# Side-chain requirements of a minibinder against a Leptospira YdhG-like protein

A site that mixes exposed hydrophobic groups with many charged ones poses a chemical problem: a binder must cover the former without stranding the latter away from water. On the YdhG-like domain-containing protein from Leptospira, the site combines a helix rich in arginine and lysine with strands and loops that display aromatic rings.

Target sequence: MYLFSFIPIPTFIMSSEIYHYIDSQSSIRKERLLSLRTWLIDTFPGIQESMKYKMPTYQLDENWISFASQKNHISIYLCRPDSLKELKKKFPTLLFGKACLNVRDKDSFPLKVIQSSIRSALKPKAKLRIPNEKAESRRKSISKKLFETKSAYRKK

Starting sequence of the 91-residue helical minibinder: GEDDENATEEERAERRAYLETLIELLFLLLDAALEETAGNPEIYAEVRAGKTELYALRSSMDVNLSKGESTAPIVAAVEALLEEIERVLAR

Predicted complex (target, then binder):
Amino acid sequence: MYLFSFIPIPTFIMSSEIYHYIDSQSSIRKERLLSLRTWLIDTFPGIQESMKYKMPTYQLDENWISFASQKNHISIYLCRPDSLKELKKKFPTLLFGKACLNVRDKDSFPLKVIQSSIRSALKPKAKLRIPNEKAESRRKSISKKLFETKSAYRKK
Amino acid sequence: GEDDENATEEERAERRAYLETLIELLFLLLDAALEETAGNPEIYAEVRAGKTELYALRSSMDVNLSKGESTAPIVAAVEALLEEIERVLAR
């Protein structure tokens, strides 16, 4: 005899901010953004959806991706530069910005490449386990430089 | 912010240069902090989360510049992140 009395936890409900962001897009952009969102939600249990810095952002532990609608393309930001380096090496004809993959409206949408890149970016990464003996001194030197930089800017 | 809409081109350029310098130095600080705190899992995780946040802030800078939107909120967020990391490291 089985009996399940567990009240279902609400499924992923798109926040009003993310809904309005996506709904305001052109038909092609809306389709592309929704396909990525649906796949992210379905593929990564526990992924957190939020509007960060005016971009729909998807975070799993300390790893994240974001996407943004630009003038004539979608930008997909990945949390690590190494993910972009490997992607550029494997697919050199794709368009890249400083921290993102760009897909123009007039180009076909490379969904499987994007999905593979996101899986790589959201993978857990091994922690650094060996302290560097000089790291504290270097960190304090940089902290002093940051303080001086901030002070100089604010005194203008 | 609405105050930023009235900034001159010179003021916007100075803010951009400042923000780029802050982000560059903060990445160097976070990398050193990760090496420094490798033996303390709790602090290390917080520093790593800070580095992840800084990547997101750099991406937001790129988006705002491409749309002609203000980077002033991003400056504020990077400065707040610096303060949080300094507090974490003081523990």

All structures and binding outcomes here are computational estimates, and none has been measured. Each design is made from, and compared with, the best design so far. Mutations always refer to the binder.

## The target helix and the rim of the sheet

Mutating Ala32 to Gly in helix 2 weakens predicted binding. The alanine methyl group rests against target Arg139, whereas the glycine design cannot be placed reliably on the target. Losing that small contact and loosening the helical backbone could both contribute, and alanine is retained.

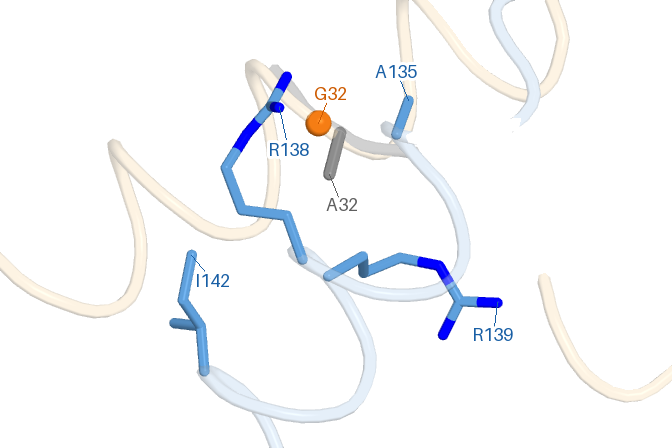
Ala32 to Gly, with the old side chain in gray, the new residue in orange, and target Ala135, Arg138, Arg139 and Ile142 in blue. Only one of the repeated predictions is pictured each time, with dashes for its possible hydrogen bonds; the description keeps to bonds found in a majority of the models.

Arg48 to Gly, in helix 3, leaves predicted affinity about the same. The salt bridge to target Glu62 disappears, and glycine only grazes target Trp64. The binder shifts, losing hydrogen bonds from its Thr52 and Glu53 while its Leu25 gains contact with target Ile142. The salt bridge appears dispensable, but the mutation is not adopted.

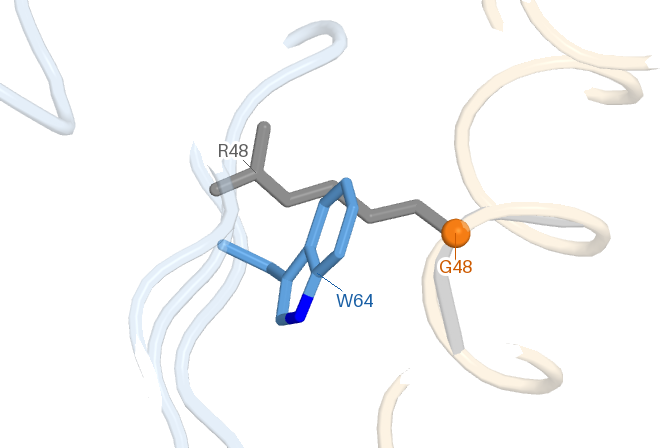
Arg48 to Gly near target Trp64, with the old binder superimposed on the new pose.

A design combining Leu34 to Lys in helix 2 with Ala38 to Gly in the following loop is inferior by the score. Position 34 has no persistent target contact with either residue. Binder Ala38 lies against target Arg129 and Pro131, while glycine keeps only a marginal contact with Arg129, and the binder moves. Lost loop packing is a plausible cause, although the two mutations are not separated.

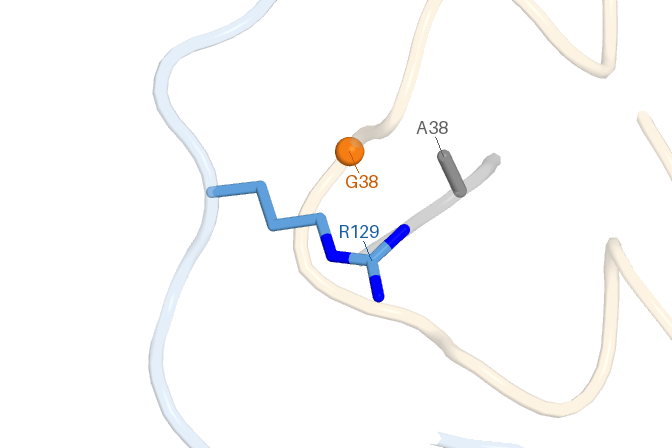
Ala38 to Gly near target Arg129, with the old binder superimposed on the new pose.

Predicted affinity decreases when Leu25 is mutated to Val in helix 2. Both side chains meet target Lys145 and Leu146, so the contacts alone do not explain the result. Valine is shorter and branches next to the backbone, which may give a looser fit and a less stable helix.

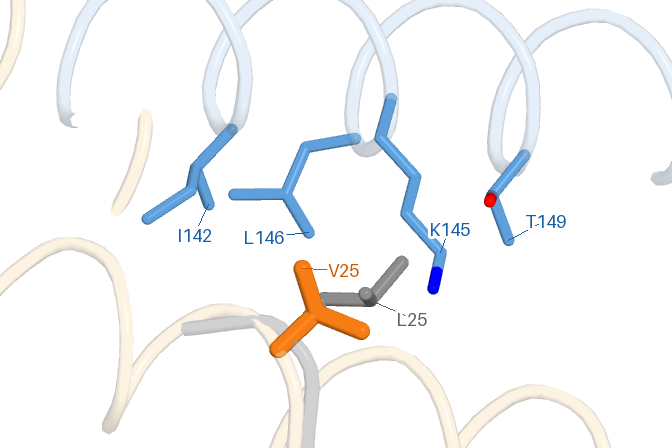
Leu25 to Val among target Ile142, Lys145, Leu146 and Thr149.

The predicted effect of Tyr55 to Gln, in helix 3, is neutral. Tyrosine covers target Trp64, Cys79 and Pro81, whereas glutamine finds no consistent partner. The binder also shifts, and its Thr52 loses a hydrogen bond to the backbone of target Glu62. Why these losses cost so little is unclear, and the starting design remains the best design so far.

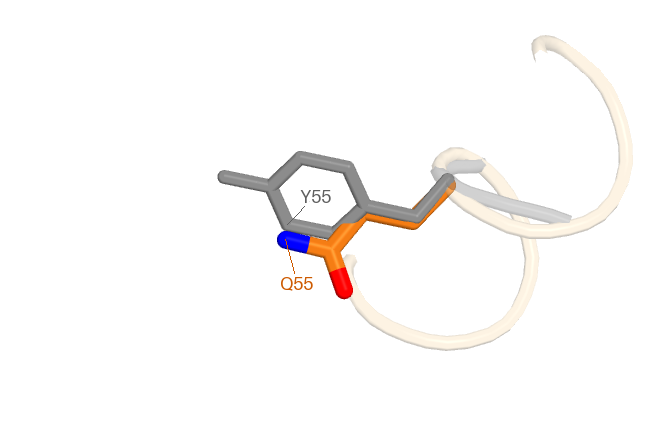
Tyr55 to Gln, with the old binder superimposed on the new pose and no target residue near enough to draw.

With Ala33 to Tyr in helix 2 and Glu79 to Asp in helix 4, predicted binding is much weaker. No reliable complex is obtained. Binder Ala33 originally sits at the fringe of target Arg139, where a large ring might not fit. Binder Glu79 lies along target Lys150 and forms a salt bridge with target Arg154, which the shorter aspartate might fail to reach. Either mutation could be responsible.

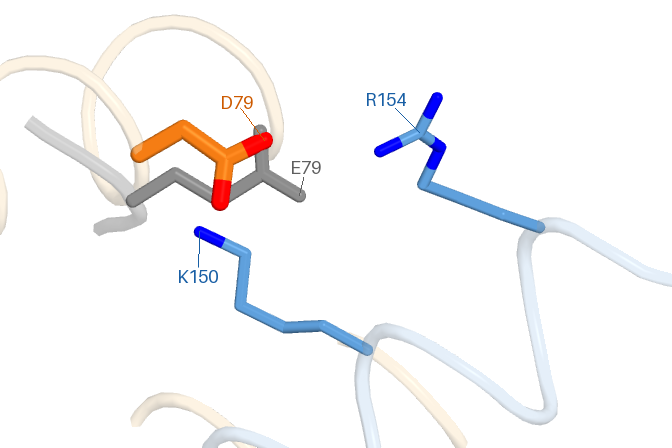
Glu79 to Asp beside target Lys150 and Arg154.

## The aromatic face of the sheet

Ala56 to Met and Ser59 to Ala, both in helix 3, together increase predicted affinity. Alanine at position 56 touches target Tyr53 and Trp64, and methionine keeps these partners while extending to target Lys52 and Gln59. Position 59 stays against target Tyr77. Elsewhere, binder Tyr44 gains contact with target Arg129, and binder Glu53 loses its salt bridge to target Lys52.

A flexible, sulfur-containing side chain can fit closely against aromatic rings, and alanine favors a helix more than serine does. Either could explain the gain, and both mutations are carried forward.

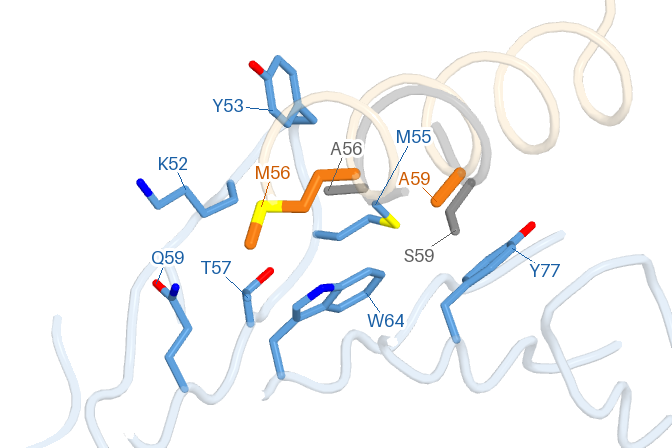
Ala56 to Met and Ser59 to Ala, with target residues including Lys52, Tyr53, Gln59, Trp64 and Tyr77.

Mutating the new Ala59 to Met has a negative predicted effect. Methionine reaches target Met55 and Trp64 as well as Tyr77, but binder Arg48 loses its salt bridge to target Glu62, and binder Tyr55 leaves target Pro81. The extra bulk may disturb the seating of helix 3 despite touching more of the target, so alanine stays.

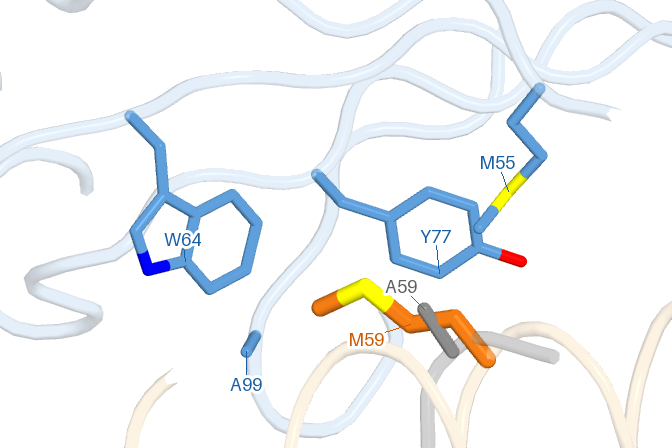
Ala59 to Met among target Met55, Trp64, Tyr77 and Ala99.

## The target helix and its preceding loop

Leu28 to Glu, in helix 2, makes no appreciable difference to predicted binding. Both residues contact target Ile142. The methylene groups of glutamate may substitute for leucine while its charge remains in water. Leucine is kept.

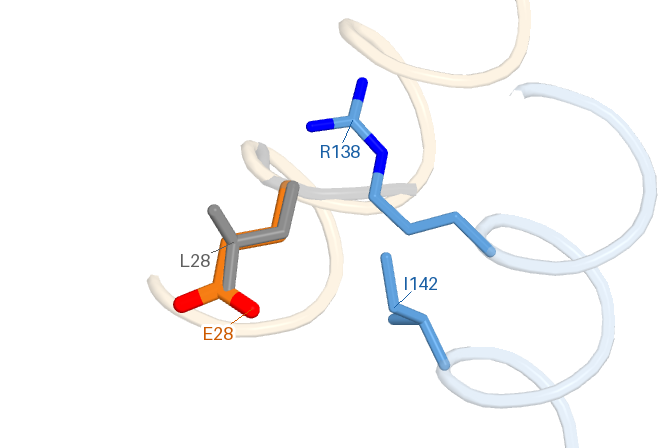
Leu28 to Glu beside target Arg138 and Ile142.

Glu35 to Phe in helix 2, paired with Arg48 to Gln in helix 3, is comparable by the score to the best design so far. Phenylalanine gives up the hydrogen bond to target Asn132 but lies against that residue and target Arg129. Glutamine loses the salt bridge to target Glu62, consistent with the earlier tolerance of glycine at position 48. New packing may offset the lost polar contacts, and neither mutation is retained.

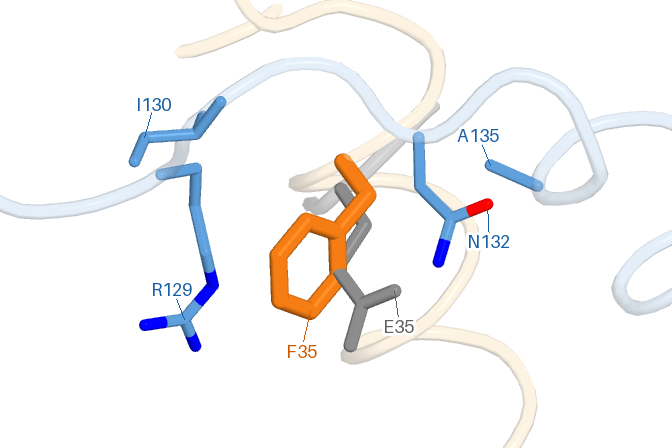
Glu35 to Phe with target Arg129, Ile130, Asn132 and Ala135.

Predicted affinity is essentially unchanged by Ala38 to Asp in the loop together with Ser60 to Ala in helix 3. Aspartate preserves the packing against target Arg129 and Pro131 and adds hydrogen bonds to the target backbone at Arg129 and Ile130. Position 60 touches target Tyr53 with or without its hydroxyl. The cost of stripping water from a carboxylate, or the lost contact between binder Tyr44 and target Arg129, may cancel the new bonds. The pair is set aside.

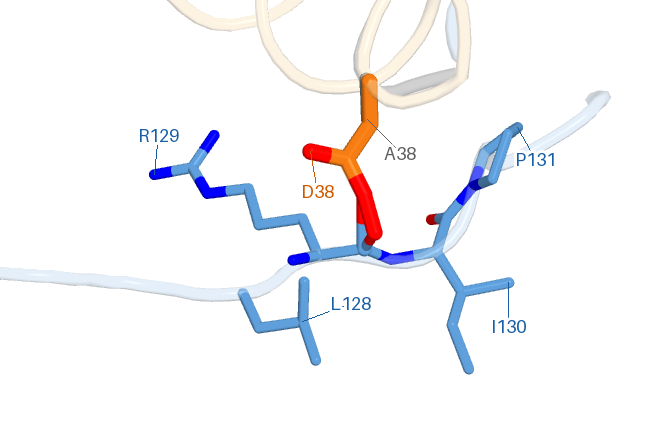
Ala38 to Asp beside target Leu128, Arg129, Ile130 and Pro131.

Glu35 to Gln, on its own, has a neutral predicted effect. The hydrogen bond to target Asn132 gives way to glancing contacts with the target's loop and Ala135. Together with the phenylalanine design, this suggests that position 35 need not be acidic, although glutamate stays.

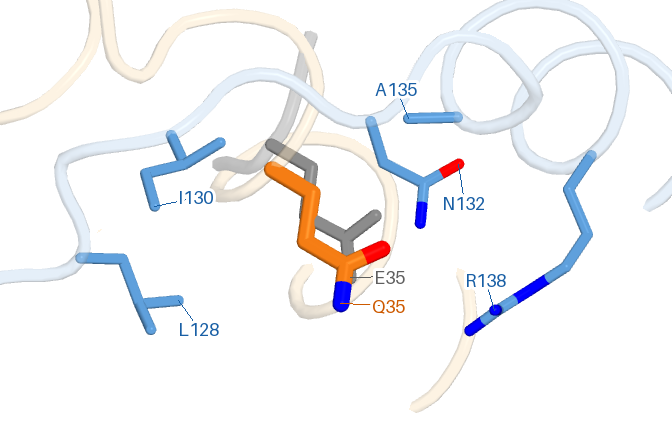
Glu35 to Gln near target Leu128, Ile130, Asn132, Ala135 and Arg138.

## Binder helix 3 and the flanking contacts

The design with Lys67 to Gln, in helix 3, is expected to be a stronger binder. Lysine only brushes target Ser69 and Gln70, whereas glutamine forms a hydrogen bond to the backbone of Ser69. A shorter, neutral amide probably suits this polar edge better than a long, charged side chain. Gln67 joins Met56 and Ala59 in the best design so far.

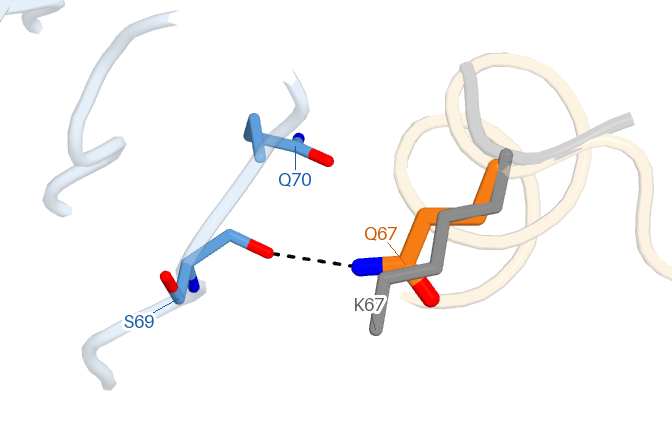
Lys67 to Gln beside target Ser69 and Gln70.

Tyr55 to Gln, made in this background, gives a large increase in predicted affinity. Tyrosine rests on target Trp64 and Pro81, while glutamine both lies against Trp64 and forms a hydrogen bond with it. Binder Pro41 also gains contact with target Arg129.

The same mutation is neutral in the starting design, where the binder shifts and glutamine has no partner. The intervening mutations may hold helix 3 where the amide can reach the tryptophan, which illustrates how a substitution can depend on its surroundings. Gln55 is carried forward.

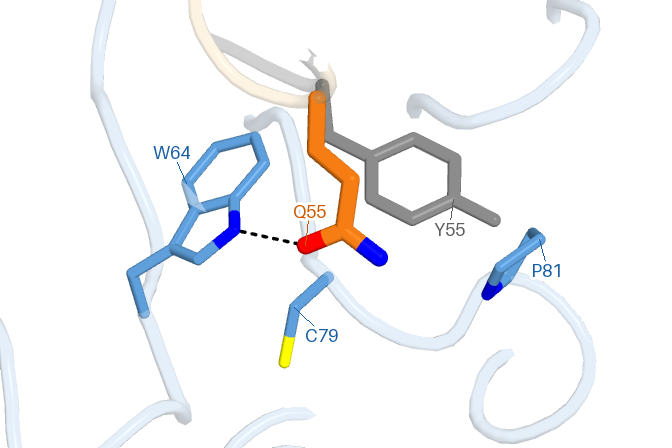
Tyr55 to Gln with target Trp64, Cys79 and Pro81.

Met56 to Asp in helix 3, combined with Leu89 to Trp in helix 4, has a strongly negative predicted effect. This design has no dependable placement on the target. Aspartate would put a short, charged group where methionine covers target Tyr53 and Trp64, and tryptophan might crowd target Arg139, against which leucine sits. Their separate contributions are unknown, and both are discarded.

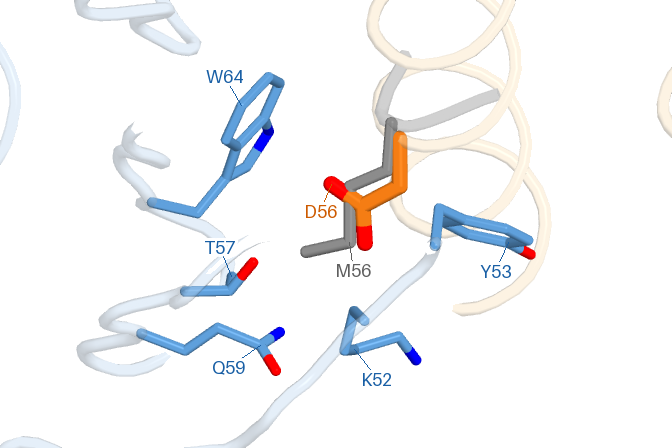
Met56 to Asp, superimposed on the earlier design's pose, with target Lys52, Tyr53, Thr57, Gln59 and Trp64.

A design carrying Glu36 to Pro in helix 2 and Glu53 to Arg in helix 3 is far inferior by the score. Proline keeps contact with target Ala135 but loses the salt bridge to target Arg139. It may also distort the helix, since neighboring binder Glu35 exchanges its bonds to target Asn132 and Arg138 for a salt bridge with target Arg129. At position 53, glutamate pairs with target Lys52 and hydrogen-bonds to target Tyr53, while arginine does neither and may be repelled by the lysine. Both mutations are plausible causes.

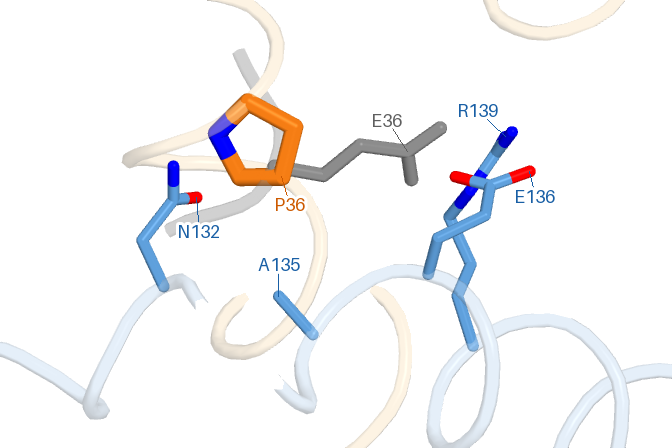
Glu36 to Pro near target Asn132, Ala135, Glu136 and Arg139.

Predicted binding is weaker after mutation of Asp62 to Gly in helix 3. Aspartate lies against target Tyr77 and forms a hydrogen bond with it, whereas glycine scarcely reaches that residue. The missing bond and a more flexible helix probably account for the decrease, and aspartate is kept.

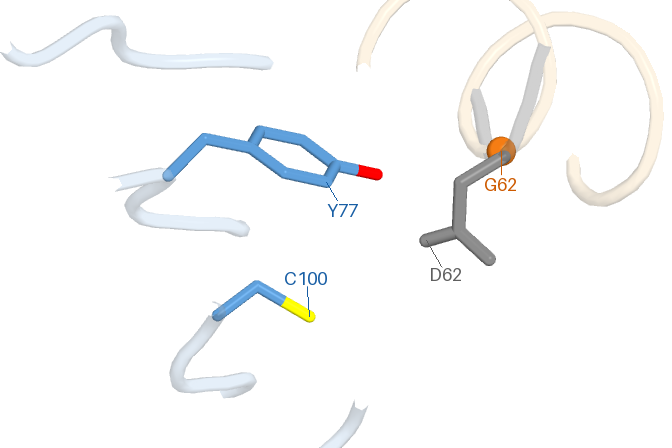
Asp62 to Gly beside target Tyr77 and Cys100.

With Pro41 to Glu and Gln55 to Arg, both in helix 3, the design is expected to be a much weaker binder. Glutamate replaces proline's packing against target Arg129 with a salt bridge. Arginine still touches target Trp64 but hydrogen-bonds to the backbone of target Cys79 instead, and binder Asp62 loses its bond to target Tyr77. The new polar contacts apparently do not make up for those lost, although neither mutation is isolated.

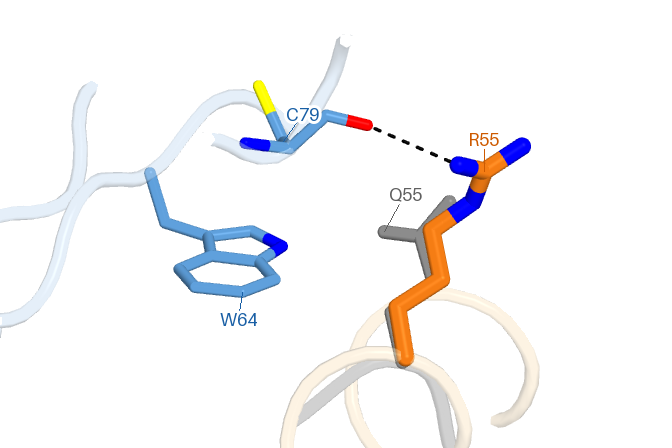
Gln55 to Arg with target Trp64 and Cys79.

## The interface as a whole

The best design overall carries Tyr55 to Gln, Ala56 to Met, Ser59 to Ala and Lys67 to Gln. Its interface is modelled with confidence, and its predicted binding is much stronger than that of the starting design.

Final sequence: GEDDENATEEERAERRAYLETLIELLFLLLDAALEETAGNPEIYAEVRAGKTELQMLRASMDVNLSQGESTAPIVAAVEALLEEIERVLAR

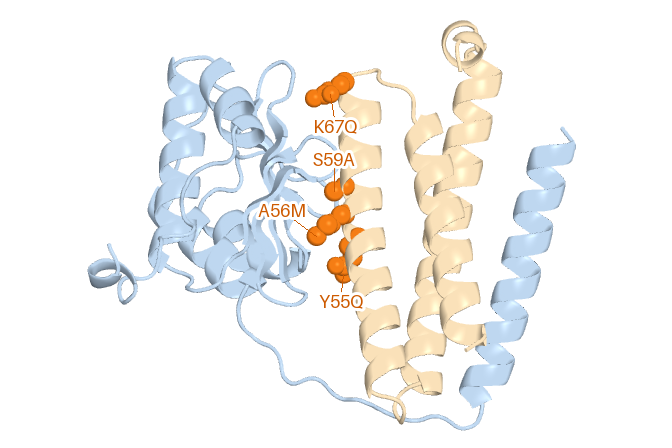
The final complex, with the target in pale blue, the binder in pale orange and the side chains that differ from the start as orange spheres.

Against the target helix, the predictions favor a nonpolar strip on binder helix 2, with leucine over valine at position 25 and alanine over glycine at 32. Binder Leu29 lies within this strip, and binder Glu36 and Glu79 pair with target arginines, although none of these three is tested alone.

Across the sheet, the predictions favor methionine at binder position 56, against target Tyr53 and Trp64, together with a small residue at 59. Around them belong hydrogen-bonding side chains of suitable reach: binder Gln55 for target Trp64 once the other retained mutations are present, Asp62 for target Tyr77, and Gln67 for the backbone of target Ser69. Binder positions 28, 35 and 48 appear more tolerant.

The predictions disfavor glycine at binder positions 32 and 62 and added bulk at 59. With less certainty, because the evidence comes from paired mutations, they also argue against a charge at 55 or 56, charge reversal at 53, proline at 36, glycine at 38, a shorter acid at 79 and large rings at 33 or 89.